The target is the RNA-binding protein Hfq, from the Terrabacteria group: MKASYNIQDHFLNQLRKEMVPTTVFLVSGFQIRGVIKSFDNFTVIVESEGRQQLIYKHAISTFSPARNVTLYEPDAVEVTEG

The starting antibody Fv, with each chain numbered sequentially: VH: EVQLQESGAELMKPGASVKISCKATGYSYTNIFSEWIKQRPGHSLEWIGEIFLNKGYTYYNEKVKGKVTFTADASSNTAYMQLSSLTSEDSAVYYCARKFFGKSYWGQGTTLTVSS VL: DIELTQSPATLSVTPGDSVSLSCRASQSVSINLHWYQQKSHESPRLLIKYRNRLQSGIPSRFSGSGSGTDFTLSINSVETEDFGVYFCQQTNEKPITFGGGTKLDIK

Predicted structure:
């Protein structure tokens, strides 16, 4: 399998690592402001006002961080195709 | 008993500087914004800006840039606001506020009087 | 900046009356509109967040409605402890802004 660069994963990981306060705009119009704690392919966990919320990615329209984050493209990763 | 305790009232001369503090007790959570709000007598509430305690990230209302500076000491759960070059327009009650676990907490207010 | 216009500026009522306070935004704030109460010599207290979510410890006689630009705070059967100033606040975009307030006075 080839490793692939995923801009979404790198962006979310930078927000998580730097603890950048981020406004999560939901498609419903609701806003959740907090720190990205973890995420996977389908969900994001946001810690907001001392509480964690798991949000399904399909309910999210935009991530708006309080500060720009540095996006580093990873070096190519060697993978074995089977 | 979560509480925000602000520093005491200040009587200042024009041109001076003052630093107001806001200490939280009853919890030790630092991934939190401390907000500052100004209320002049007979006027509405005016949002000054905020600081993220853990990392010190700040956002200032453009109307107050150059007037205020936020700092924080995460280890003491304390936020600070410094106002410089004071004028009579700075006379107001200054509140700090934080949101925690679904609730909004406000300090008791710090009355600043700038008199020539 | 988003301007919030509250009306009326003052509302004089007798305990037991039901009242509605208006907050109008200069542009849409979606559902990101909140209501605070401030009594004399006290800090503001959050009553309702996101237009209609009543906060813990706030009596059920308080309710809120609206979306976009027009919002209403309703108090069903005002009690003496309800007198004070009510502010709306938007958090849709920075800078965060407040309305000018509605003073609820005893008649």

All structures and binding effects described here are computed predictions, not measurements.

Problem: Heavy Phe33, in CDR-H1, rests against Pro21 and Arg33 of Hfq. What does heavy Phe33→Gln do?

Solution: Computed binding goes down sharply, and the mutant has no reliable pose on the target. A flat ring probably suits the proline ring and the long arginine side chain better than a flexible, polar amide does. The starting design remains the current lead.

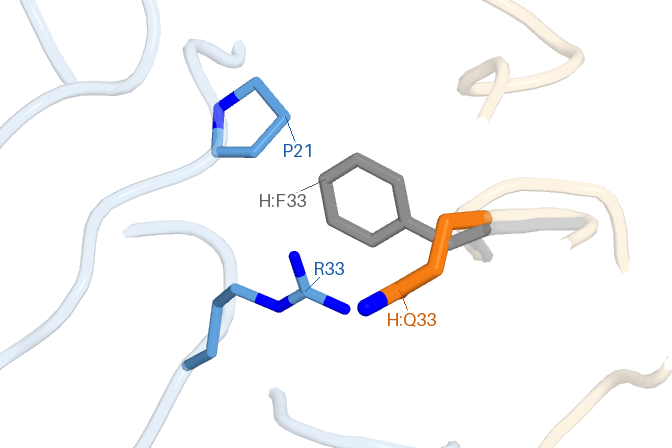
Heavy Phe33→Gln overlaid on the earlier pose, with the old side chain in gray, the new one in orange, and Hfq Pro21 and Arg33 in blue. Only one of the repeated predictions is pictured each time, with dashes for its possible hydrogen bonds; the text goes by what most predictions agree on, which may be fewer bonds.

Problem: Heavy Phe101, in CDR-H3, touches Hfq Gly50 and Arg51 and shares a backbone-to-backbone hydrogen bond with Hfq Glu49. How does heavy Phe101→Gln fare?

Solution: Predicted affinity rises, and this mutant becomes the current lead. Glutamine keeps the backbone bond and the Arg51 contact, giving up only Gly50. A main-chain bond needs no ring, and a polar side chain may be more comfortable beside this charged stretch of Hfq.

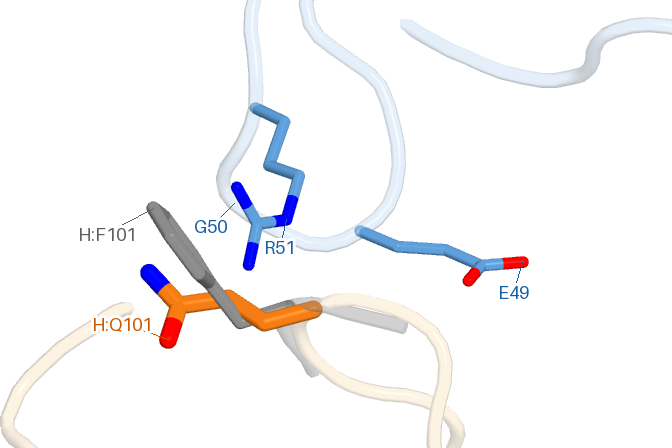
Heavy Phe101→Gln beside Hfq Glu49, Gly50 and Arg51.

Problem: Light Asn32, in CDR-L1, lies against Hfq Gln31. What follows from light Asn32→Asp, which keeps the shape and adds a negative charge?

Solution: The substitution is predicted to be very damaging and is dropped. With no trustworthy pose, there are no new contacts to inspect. Aspartate cannot donate a side-chain hydrogen bond, and partly burying its charge may be costly.

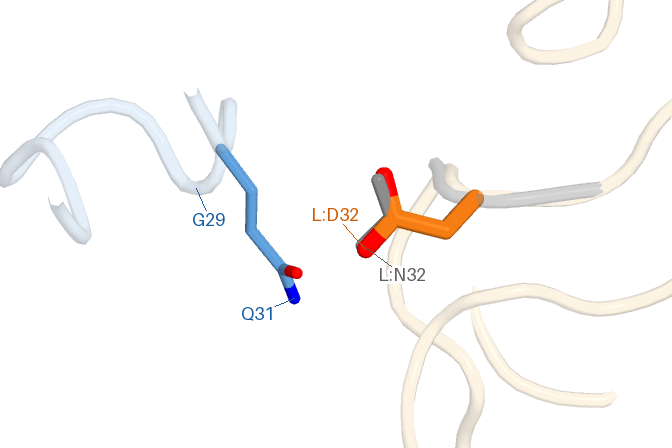
Light Asn32→Asp overlaid on the earlier pose, with Hfq Gly29 and Gln31.

Problem: Heavy Phe33→Leu keeps a hydrophobic side chain where the ring meets Hfq Pro21 and Arg33. How does leucine compare?

Solution: It scores far below the current lead and cannot be placed on Hfq with confidence. Hydrophobicity alone seems insufficient, which suggests that the size and flat face of the ring matter.

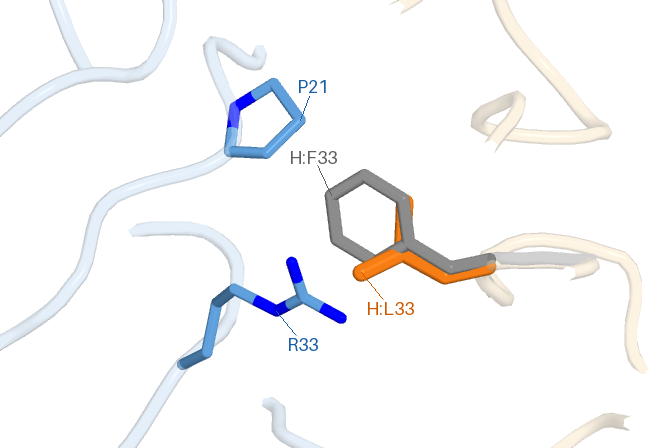
Heavy Phe33→Leu overlaid on the earlier pose, near Hfq Pro21 and Arg33.

Problem: Heavy Phe33→Ser/light Asn32→Thr puts small hydroxyl side chains at two sites, the first facing Hfq Pro21 and Arg33, the second Hfq Gln31. What is the effect?

Solution: Predicted affinity falls steeply, and no dependable pose emerges. Losing the ring could be enough, given the other heavy Phe33 mutants, but the threonine's share cannot be separated out. Neither substitution is kept.

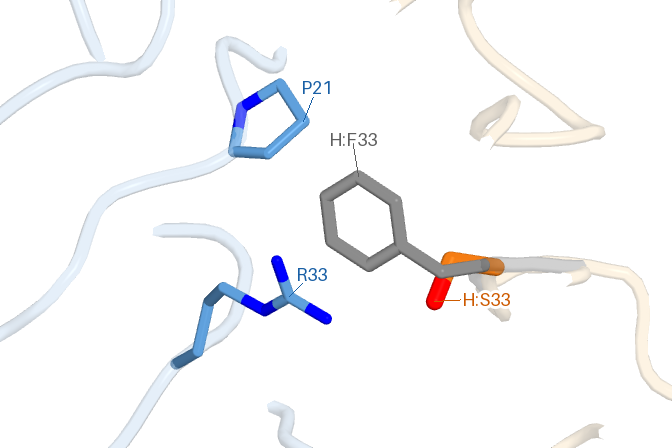
Heavy Phe33→Ser overlaid on the earlier pose, with Hfq Pro21 and Arg33.

Problem: Heavy Tyr29, in CDR-H1, hydrogen-bonds to Hfq Glu47 and leans on it and on Gly50. Light Lys94, in CDR-L3, sits near the similarly charged Hfq Arg33. What comes of heavy Tyr29→Ser/light Lys94→Arg?

Solution: Computed binding is about level, so the current lead stands. Serine keeps the hydrogen bond without the packing, while arginine touches Arg33 but still pairs positive with positive. Elsewhere, heavy Asn31 meets Hfq Glu47, and Hfq Glu49 gains a contact from heavy Ile32 and a hydrogen bond from the heavy Gly102 backbone. Gains and losses may cancel.

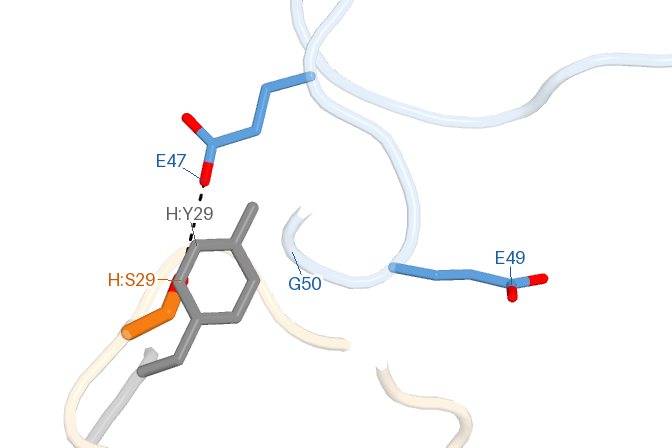
Heavy Tyr29→Ser with Hfq Glu47, Glu49 and Gly50.

Problem: Heavy Thr58, in CDR-H2, hydrogen-bonds through its backbone to Hfq Arg67, while heavy Phe33 covers Hfq Pro21 and Arg33. Where does heavy Phe33→Leu/heavy Thr58→Ser land?

Solution: The pair is predicted to destabilize the complex severely and is discarded. Its pose is uncertain. Leucine alone already does similar harm, so serine offers no apparent rescue, and its own effect is unknown.

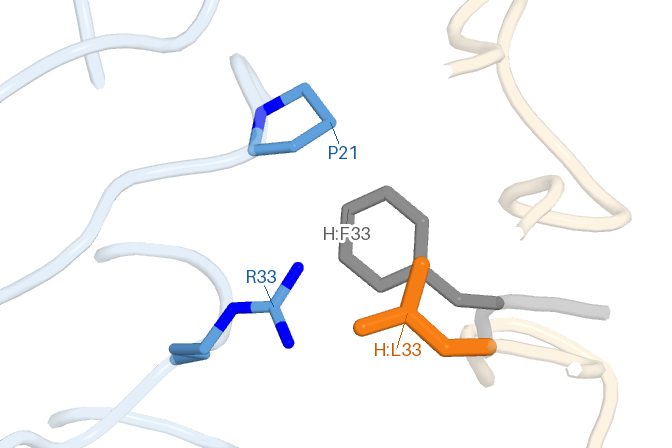
Heavy Phe33→Leu next to Hfq Pro21 and Arg33.

Problem: Heavy Phe52, in CDR-H2, sits on Hfq Pro21 and Val35. What happens with heavy Phe52→Lys?

Solution: This mutant scores far below the current lead, with no convincing placement on the target. Proline and valine form a nonpolar patch, which likely has little to offer a charged amine in return for the water it would shed.

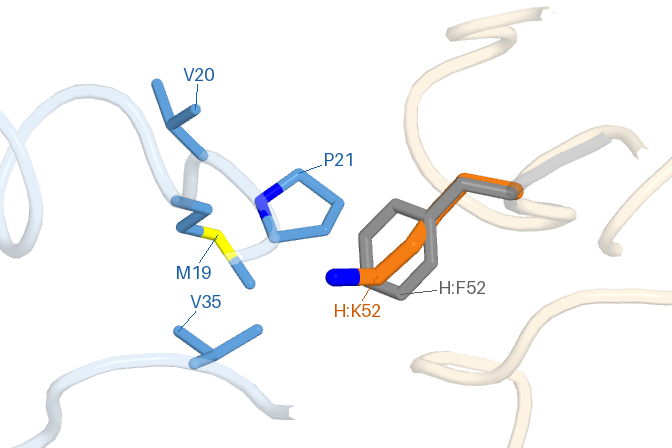
Heavy Phe52→Lys overlaid on the earlier pose, with Hfq Met19, Val20, Pro21 and Val35.

Problem: Light Asn32→Met replaces the amide beside Hfq Gln31 with a longer, nonpolar chain. Which way does the prediction move?

Solution: Hardly at all. The substitution is predicted to be tolerated, though it is not adopted. Methionine keeps the Gln31 contact and also reaches Hfq Phe30. The amide therefore looks dispensable, making charge the likelier trouble with aspartate.

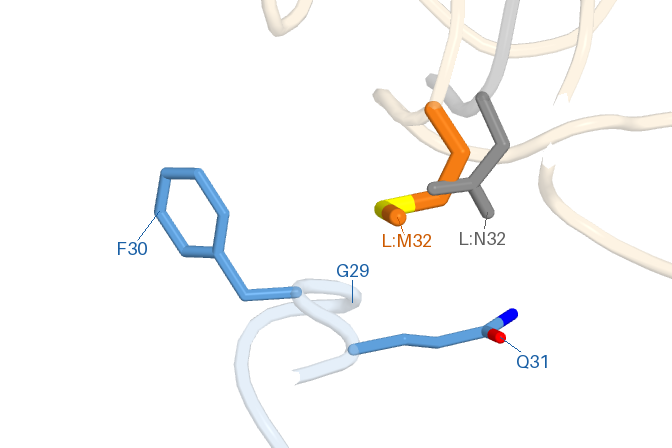
Light Asn32→Met beside Hfq Gly29, Phe30 and Gln31.

Problem: Heavy Tyr57, in CDR-H2, hydrogen-bonds to the backbone of Hfq Glu18 and touches Hfq Pro21 and Arg67. Heavy Tyr29 has its bond to Hfq Glu47 and its packing against Glu47 and Gly50. What does heavy Tyr29→His/heavy Tyr57→Ile bring?

Solution: Computed binding goes up, and the double mutant is now the current lead. Histidine touches only Gly50, isoleucine holds on to Pro21 and Arg67, and both tyrosine hydrogen bonds disappear. Heavy Asn31 gains contact with Hfq Glu47, and heavy Ile32 and Gly102 engage Hfq Glu49. Meanwhile, heavy Lys55, Thr58 and Gln101 let go of Hfq Met19, Arg67 and Arg51, respectively.

Smaller side chains may let the loops settle differently, but the same new contacts appear in the heavy Ser29 double mutant with no net benefit. The contacts do not fully explain the gain, and neither substitution can be credited alone.

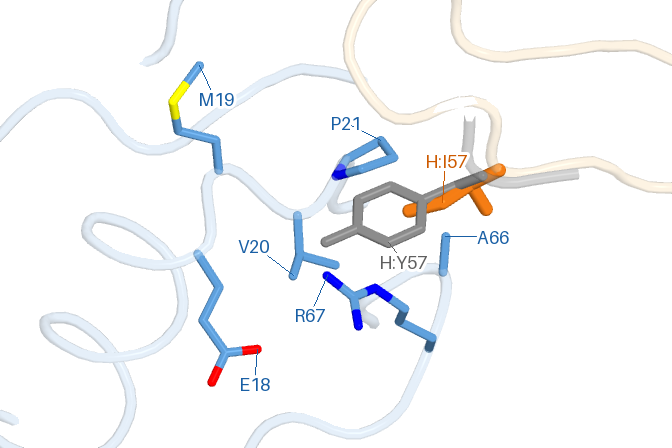
Heavy Tyr57→Ile among Hfq Glu18, Met19, Val20, Pro21, Ala66 and Arg67.

Problem: In the current lead, light Ile31 of CDR-L1 contacts Hfq Phe30. What is the effect of light Ile31→Pro?

Solution: It is predicted to be advantageous and is carried forward. Proline lies against both Gly29 and Phe30 of Hfq. Its compact ring may fit closely where glycine leaves the target backbone exposed, and it may also steady the antibody loop.

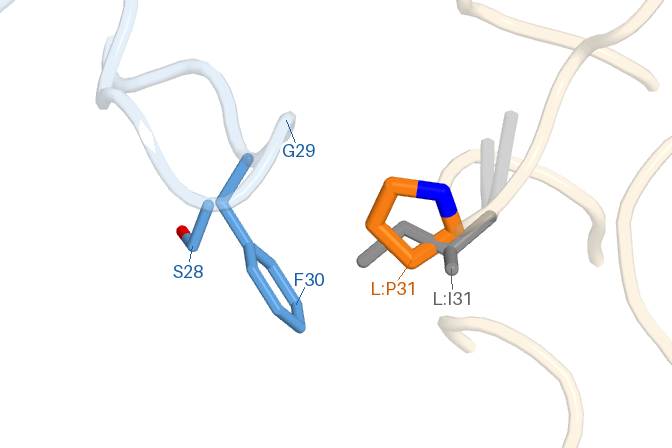
Light Ile31→Pro with Hfq Ser28, Gly29 and Phe30.

Problem: Heavy Phe52→Tyr adds a hydroxyl to the ring that rests on Hfq Pro21 and Val35. How does the complex respond?

Solution: Predicted affinity falls a long way, so phenylalanine stays. Tyrosine retains Pro21 but loses Val35, and the backbone bond from heavy Gly102 to Hfq Glu49 also goes. As with lysine, the nonpolar patch seems to resist a polar tip, which here may push the ring out of position.

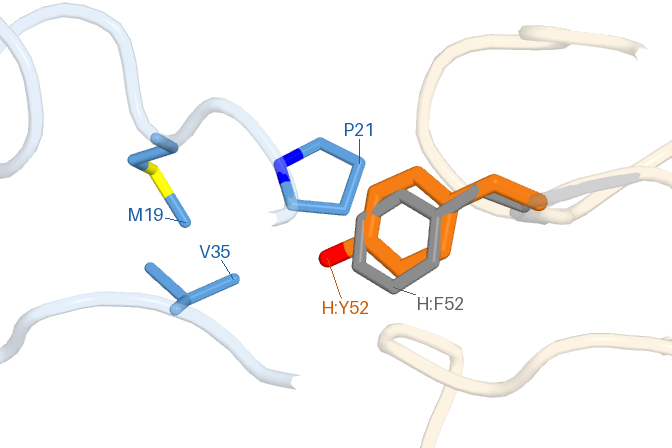
Heavy Phe52→Tyr near Hfq Met19, Pro21 and Val35.

Problem: Light Pro31 touches Hfq Gly29 and Phe30. What does the larger side chain of light Pro31→Leu do there?

Solution: Computed binding goes down, and proline is retained. Leucine reaches only Phe30, like the isoleucine that proline replaced. This supports the idea that close fit or loop shape counts for more here than hydrophobic bulk.

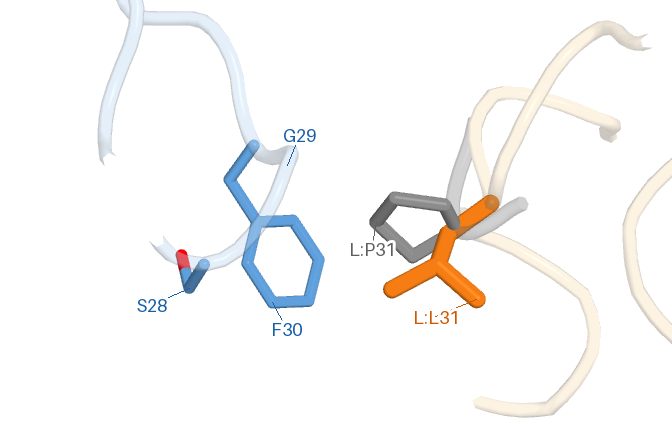
Light Pro31→Leu with Hfq Ser28, Gly29 and Phe30.

Problem: Heavy Tyr59, in CDR-H2, makes no lasting contact with Hfq. Does heavy Tyr59→Glu change anything?

Solution: The mutant scores about even with the current lead and is not taken up. Glutamate does not engage the target either, which probably explains why such a different side chain has so little effect.

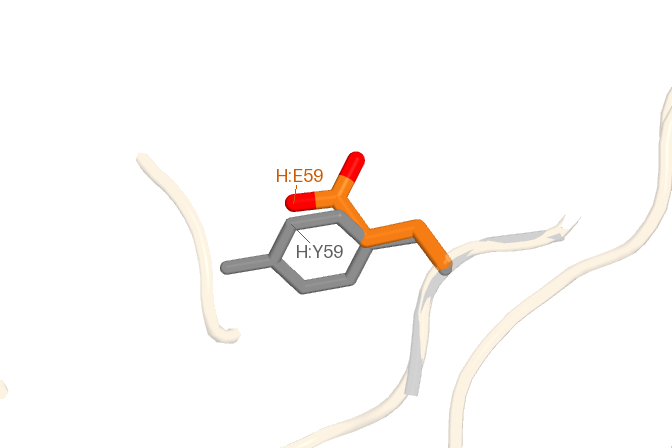
Heavy Tyr59→Glu, with no Hfq residue close enough to be drawn.

Problem: Light Tyr50 and Arg53, in CDR-L2, both press against Hfq Phe30. How does light Tyr50→Phe/light Arg53→Tyr fare?

Solution: The pair is predicted to destabilize the complex and is set aside. The new phenylalanine still meets Phe30, but the new tyrosine only grazes it. Arginine's flexible chain may follow that ring better, although the missing hydroxyl at light position 50 could also contribute.

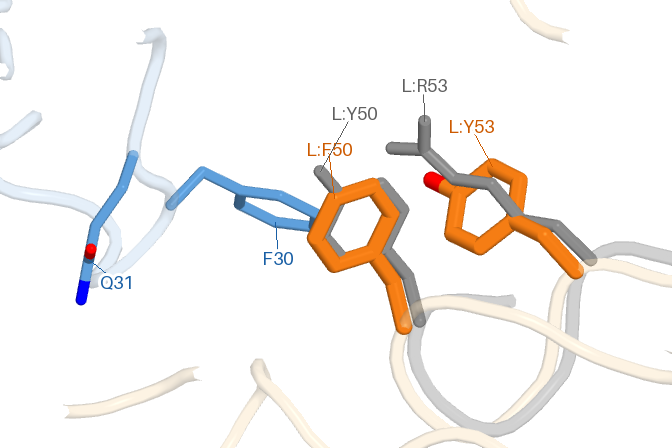
Light Tyr50→Phe/light Arg53→Tyr beside Hfq Phe30 and Gln31.

Problem: Heavy Lys99, in CDR-H3, lies against Hfq Glu49. What results from the charge reversal heavy Lys99→Glu?

Solution: It is predicted to be highly damaging, and lysine stays. Glutamate still touches Glu49, bringing two negative charges together. Salt bridges appear from heavy Glu35 to Hfq Arg33 and from light Lys49 to Hfq Glu49, but they apparently cannot offset the likely repulsion.

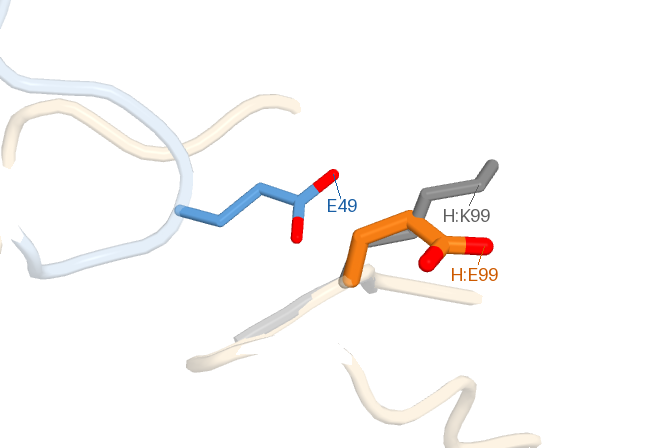
Heavy Lys99→Glu next to Hfq Glu49.

The best design overall carries heavy Tyr29→His/heavy Tyr57→Ile/heavy Phe101→Gln/light Ile31→Pro. Its predicted affinity is far above that of the starting antibody, and its interface is modelled with confidence.

Its sequence is: VH: EVQLQESGAELMKPGASVKISCKATGYSHTNIFSEWIKQRPGHSLEWIGEIFLNKGITYYNEKVKGKVTFTADASSNTAYMQLSSLTSEDSAVYYCARKFQGKSYWGQGTTLTVSS VL: DIELTQSPATLSVTPGDSVSLSCRASQSVSPNLHWYQQKSHESPRLLIKYRNRLQSGIPSRFSGSGSGTDFTLSINSVETEDFGVYFCQQTNEKPITFGGGTKLDIK

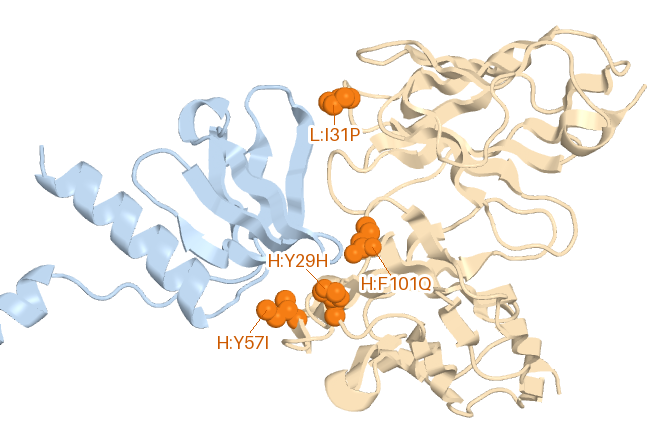
The whole final complex, with Hfq in pale blue, the antibody in pale orange, and the side chains that differ from the start as orange spheres.

The predictions favor a binder that covers Hfq Pro21 with two phenylalanines: heavy Phe33, which also meets Hfq Arg33, and heavy Phe52, which also meets Hfq Val35. Nearby, heavy Glu50 forms a modelled salt bridge with Arg33, though no mutant tests it. At Hfq Glu49 they favor the positive heavy Lys99, alongside backbone hydrogen bonds from heavy Gln101 and Gly102, with glutamine preferred to phenylalanine at heavy position 101. Heavy His29 and Ile57 are favored as a pair over the original tyrosines.

Around Hfq Gly29 and Phe30, the predicted preference is for a compact proline at light position 31, an uncharged asparagine or methionine at light position 32, and light Tyr50 and Arg53 kept together. The predictions argue against removing the ring at heavy position 33, adding a polar or charged tip at heavy position 52, and placing an acid at heavy position 99 or light position 32.